# Mutational analysis of an antibody Fv against Q0ATU2

Target, UniProt Q0ATU2 (possibly one domain of the protein): MLDKKARIRTSREYRNVFEKGKRLSGRFLIIYYVENALDNNRFGFITNKKIGMAVIRNRIKRQLRAIVREYQGQVKNKHDIVLVARAGIGKSSFEGMEKDYIAIMKKAGLFARNANKID

Starting Fv: VH: QVQLVQSGAEVKKPGASVKVSCKASGYTFTSYDINWVRQATGQGLEWMGWMNPYSGNTGYAQKFQGRVTMTRNTSISTAYMELSSLRSEDTAVYYCARDLSYYETAYFDYWGQGTTVTVSS VL: QSVLTQPPSVSAAPGQKVTISCSGSSSNIGDNYVSWYQQLPGTAPKLLIYDNDKRPSGIPDRFSGSKSGTSATLGITGLQTGDEADYYCGTWDSSLSAEYVFGGGTKLTVL

The modelled site is strongly basic, with Arg15, Arg23, Arg27, Lys49, Lys50, Arg86 and Lys91 spread across helices, a strand and loops. Phe18, Phe28, Ile30, Tyr32, Ile46 and Val84 add aromatic and aliphatic surface. Binder residues are marked VH or VL, and unmarked three-letter residues belong to the target. Numbering runs sequentially along each chain and follows no antibody scheme.

All structures and effects come from computer prediction, and none is measured in a laboratory. Each variant is compared with its parent, the best design up to that point.

Variant 1. VH serine 101 changes to alanine and VH alanine 106 to serine, both in CDR-H3. The starting Fv has no reliable placement on the target, so the original residues have no assignable contacts. The variant scores as poorly as the parent and is set aside. Moving a hydroxyl along the loop leaves the binding mode undefined.

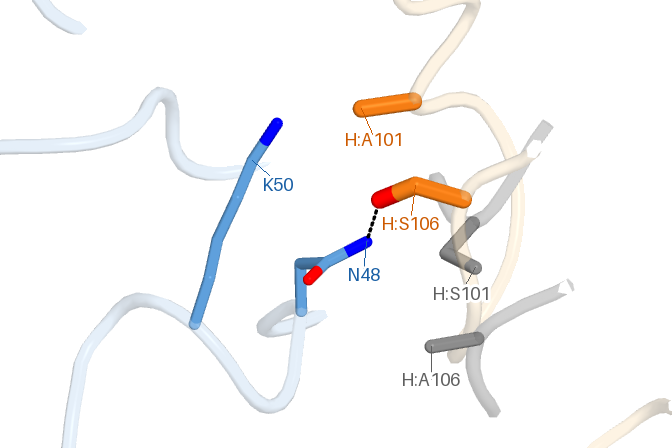
VH serine 101 to alanine and VH alanine 106 to serine, with old side chains in gray, new ones in orange, and target Asn48 and Lys50 in blue. Here and below, any dashes link polar atoms that lie close in one sampled model; the description keeps to bonds found in a majority of the models.

Variant 2. VH threonine 105 to tyrosine is paired with VH alanine 106 to serine, again in the starting CDR-H3. The pair is expected neither to help nor to hurt, and the parent stays. Even with an added aromatic ring, the Fv finds no dependable position.

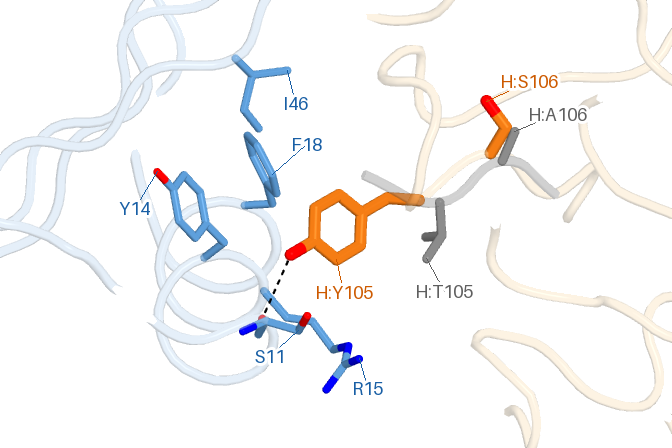
VH threonine 105 to tyrosine and VH alanine 106 to serine, with the parent overlaid on the new pose, near target Tyr14, Arg15 and Phe18.

Variant 3. VH leucine 100 to threonine, also in CDR-H3, accompanies VH alanine 106 to serine. The prediction is just as poor as the parent's, and neither mutation is kept. A more polar loop still gives no trustworthy contacts.

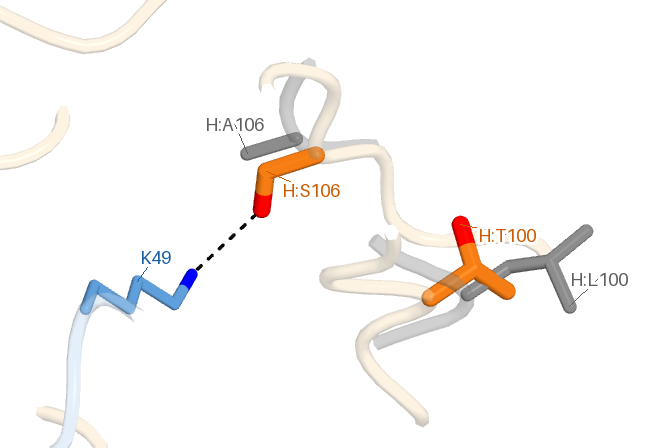
VH leucine 100 to threonine and VH alanine 106 to serine, with the parent overlaid on the new pose, near target Lys49.

Variant 4. VH alanine 106 changes to proline alone. The variant is neither superior nor inferior by the score, so the starting Fv remains the parent. Proline restricts the backbone, but the docking stays uncertain.

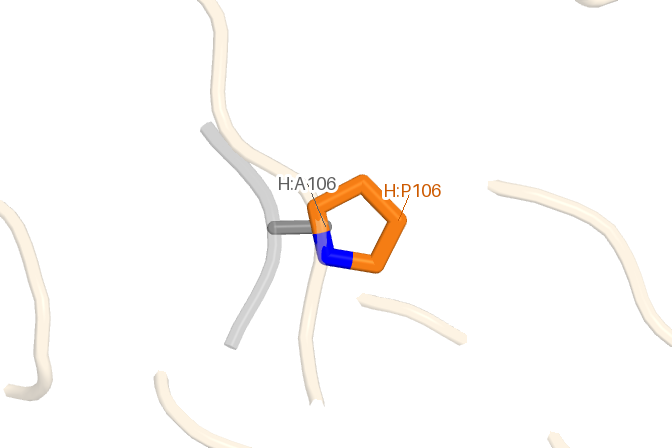
VH alanine 106 to proline, with the parent overlaid on the new pose and no target residue close enough to draw.

Variant 5. Three loops of the starting Fv change together: VH serine 31 to glycine in CDR-H1, VH asparagine 57 to tyrosine in CDR-H2, and VH leucine 100 to tyrosine in CDR-H3. The variant is predicted to bind far more tightly and becomes the parent. The complex is now well defined. The backbone of VH Gly31 hydrogen-bonds to Arg23 and Ser25, VH Tyr57 rests against Phe28, Gly88 and Lys91, and VH Tyr100 grazes target Tyr32. Glycine may let CDR-H1 approach the target strand while the CDR-H2 ring buries surface, but no single mutation can be credited.

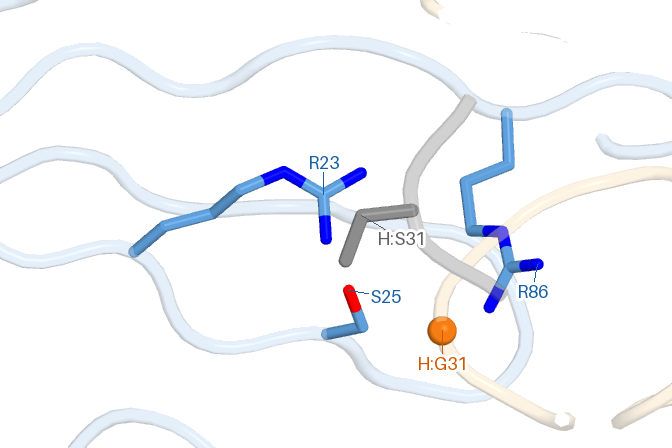
VH serine 31 to glycine, with target Arg23, Ser25 and Arg86.

Variant 6. In CDR-H3, VH glutamate 104 changes to glutamine and VH alanine 106 to serine. In the parent, the glutamate only brushes Ile46 and Asn48, and the alanine lies against Lys50. The pair is predicted to strengthen binding greatly and is carried forward. VH Gln104 settles onto Ile46, and VH Ser106 hydrogen-bonds to Lys50. VH Tyr102 gains contact with Arg15 and Glu19, and VH Tyr103 with Ser11, although hydrogen bonds from VH Asn52 to Arg86 and VH Ser101 to Lys50 disappear. A neutral amide is probably easier to bury beside isoleucine than a carboxylate. The serine, which rescues none of variants 1 to 3, may contribute once the loop is docked.

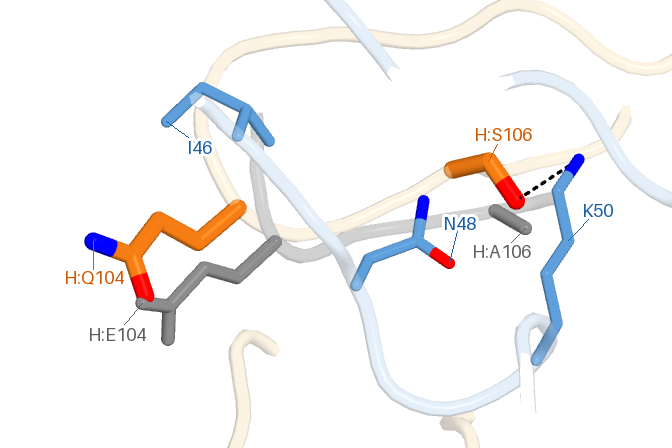
VH glutamate 104 to glutamine and VH alanine 106 to serine, with target Ile46, Asn48 and Lys50.

Variant 7. VH tyrosine 57 to glutamate replaces the ring on Phe28, Gly88 and Lys91, while VH glutamine 104 to glutamate replaces the amide on Ile46. The combination is probably inferior by the score and is dropped. VH Glu57 keeps Gly88 and forms a salt bridge with Lys91 but leaves Phe28. VH Glu104 makes only marginal contact with Ile46 and Asn48, and VH Tyr102 loses Arg15. The lost packing may outweigh the new ion pair, with either mutation possibly responsible.

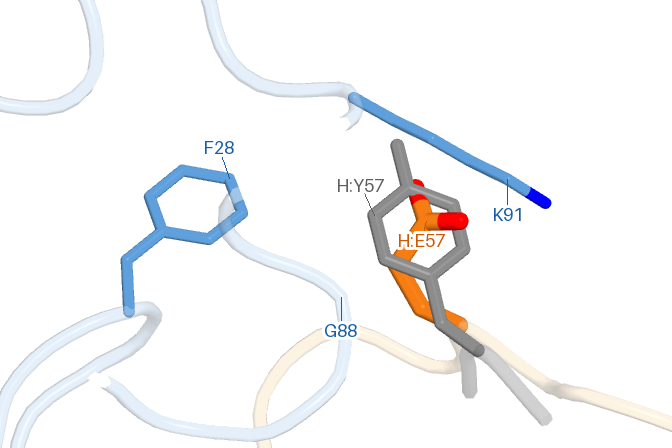
VH tyrosine 57 to glutamate, with target Phe28, Gly88 and Lys91.

Variant 8. VH tyrosine 100 changes to aspartate, and VL aspartate 31, in CDR-L1, to serine. The tyrosine lightly contacts target Arg23 and Tyr32, and the VL aspartate forms a salt bridge with Lys49. The variant is predicted to bind far more weakly and is discarded. No reliable complex remains to inspect. Loss of the salt bridge is a plausible cause, as is loss of a ring that might support CDR-H3.

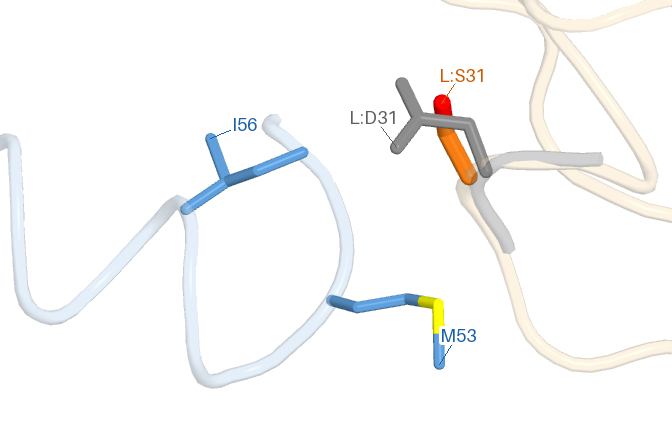
VL aspartate 31 to serine, with the parent overlaid on the new pose, near target Met53 and Ile56.

Variant 9. VH tyrosine 57, which contacts Phe28, Gly88 and Lys91, changes to aspartate. The mutation is predicted to be tolerated, with no clear gain, and the parent is retained. VH Asp57 touches only Gly88, but VH Asn52 now hydrogen-bonds to Arg86 and the VH Thr105 backbone to Asn48, perhaps in compensation. The ring thus appears dispensable here, which points tentatively to VH position 104 as the difficulty in variant 7.

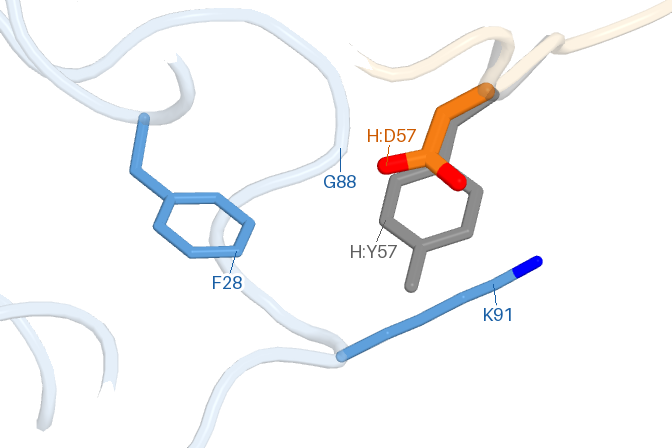
VH tyrosine 57 to aspartate, with target Phe28, Gly88 and Lys91.

Variant 10. VH serine 101 to aspartate is combined with VL tyrosine 33 to phenylalanine in CDR-L1. The serine makes a backbone hydrogen bond to target Tyr32, and the VL tyrosine just reaches Arg15. Predicted binding is essentially unchanged, and the parent stands. VH Asp101 keeps the backbone bond and adds packing with Ile30, a hydrogen bond to Asn48 and a salt bridge with Lys50. VL Phe33 still skims Arg15, while VH Trp50 gains Gly88 and VH Thr58 gains Lys91. Losses may cancel these gains: VL Asp31 loses its bridge to Lys49, VH Ser55 leaves Arg27, and VH Tyr102 leaves Arg15.

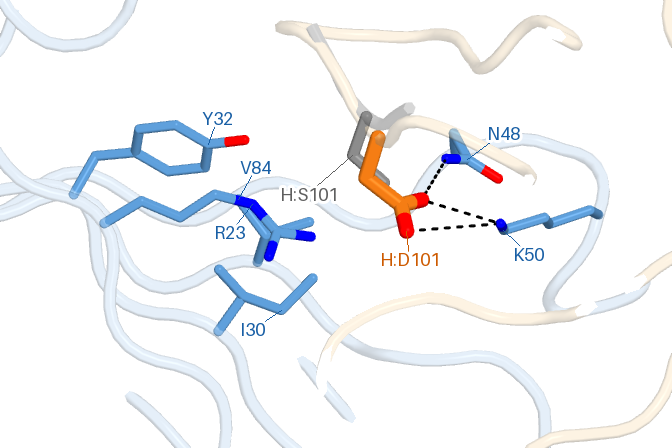
VH serine 101 to aspartate, with target Ile30, Tyr32, Asn48 and Lys50.

Variant 11. VH serine 55, in CDR-H2, changes to alanine and VH glutamine 104 to glutamate. The old residues lie against Arg27 and Ile46, respectively. The pair is predicted to be severely damaging and is rejected. The Fv can no longer be placed with confidence. A charge beside Ile46 is again suspect, although variants 5 and 7 dock with VH Glu104, so the severity may depend on the combination.

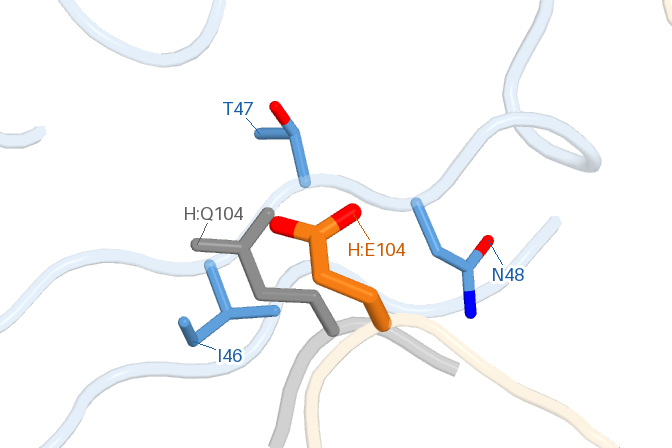
VH glutamine 104 to glutamate, with target Ile46, Thr47 and Asn48.

Variant 12. VH serine 101 to aspartate now accompanies VL asparagine 32 to serine in CDR-L1. In the parent, the VH serine bonds through its backbone to target Tyr32, and the asparagine rests on Lys49. The pair is expected to help slightly, and this variant becomes the parent. VH Asp101 repeats its contacts from variant 10 and also reaches Val84, while VL Ser32 stays on Lys49. The VH Trp50 and VH Thr58 contacts recur, and the VH Thr105 backbone bonds to Asn48. The VL Asp31 salt bridge and the other contacts lost in variant 10 survive, which may explain the edge, though neither mutation is tested alone.

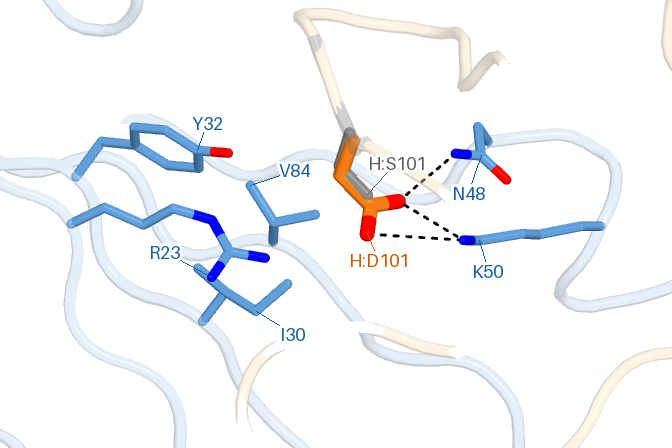
VH serine 101 to aspartate, with target Ile30, Tyr32, Asn48, Lys50 and Val84.

Variant 13. VH serine 55, which sits against Arg27, changes to alanine alone. The variant is predicted to bind about as tightly as the parent and is not adopted. Alanine keeps the Arg27 contact, so the hydroxyl seems unnecessary. VL Ser27 and VL Trp92 gain contacts with Lys49, and VH Asn52 loses its packing against Arg86. This tolerance further implicates the glutamate in variant 11, although the parents differ.

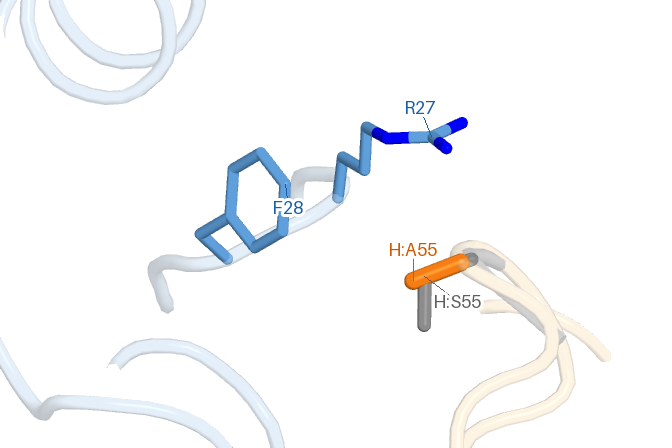
VH serine 55 to alanine, with target Arg27 and Phe28.

Variant 14. VH tyrosine 32, a CDR-H1 residue lying against Arg23, changes to glutamate. The mutation is predicted to be slightly advantageous and is kept. VH Glu32 forms a salt bridge with Arg23, which also gains hydrogen bonds from VH Tyr100 and the VH Asp101 backbone. Charge pairing probably suits this arginine better than ring contact. The benefit may be limited because VH Gly31 loses its bond to Arg23, VH Asn52 its packing with Arg86, and VH Asp101 its contact with Val84.

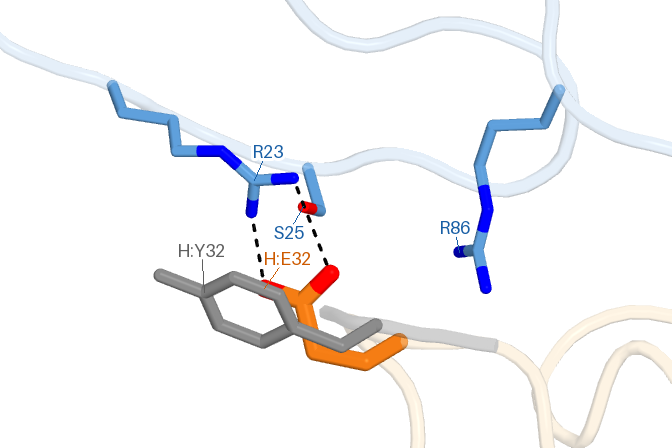
VH tyrosine 32 to glutamate, with target Arg23, Ser25 and Arg86.

Variant 14 is the best design overall, with a confidently modelled interface and far tighter predicted binding than the starting Fv. Its new residues are VH Gly31, VH Glu32, VH Tyr57, VH Tyr100, VH Asp101, VH Gln104, VH Ser106 and VL Ser32.

Final Fv: VH: QVQLVQSGAEVKKPGASVKVSCKASGYTFTGEDINWVRQATGQGLEWMGWMNPYSGYTGYAQKFQGRVTMTRNTSISTAYMELSSLRSEDTAVYYCARDYDYYQTSYFDYWGQGTTVTVSS VL: QSVLTQPPSVSAAPGQKVTISCSGSSSNIGDSYVSWYQQLPGTAPKLLIYDNDKRPSGIPDRFSGSKSGTSATLGITGLQTGDEADYYCGTWDSSLSAEYVFGGGTKLTVL

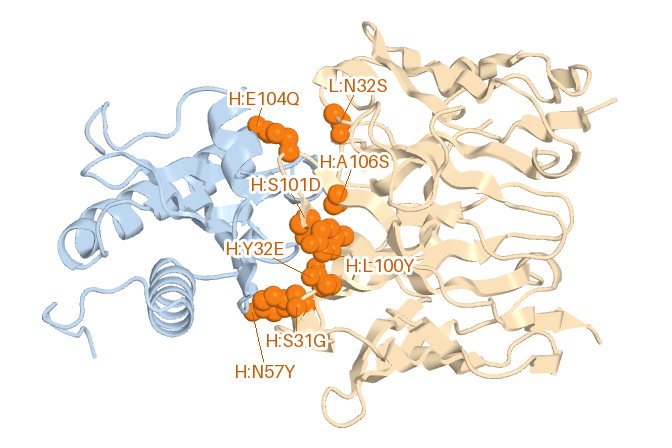
The final complex, with the target in pale blue, the binder in pale orange, and side chains that differ from the start as orange spheres.

The predictions favor carboxylates placed against particular basic residues: VH Glu32 at Arg23, VH Asp33 at Lys50 and Arg86, VH Asp99 and VH Asp101 at Lys50, VL Asp31 at Lys49, and VL Asp51 at Arg15. Aromatic residues supply much of the modelled packing, with VH Tyr102 and VH Tyr103 around Phe18, VH Trp50 and VH Tyr54 on target loops, and VL Trp92 on Lys49 and Lys50, though none of these rings is varied. The largest predicted gains come with two sets: glycine at VH 31 with tyrosines at VH 57 and 100, and neutral polar side chains at VH 104 and 106. VH 55 tolerates alanine, and VH 57 tolerates aspartate.

Despite the basic site, the predictions do not favor negative charge everywhere. They argue against glutamate at VH 104, beside Ile46, and against replacing VH Tyr100 with aspartate while removing the VL Asp31 carboxylate.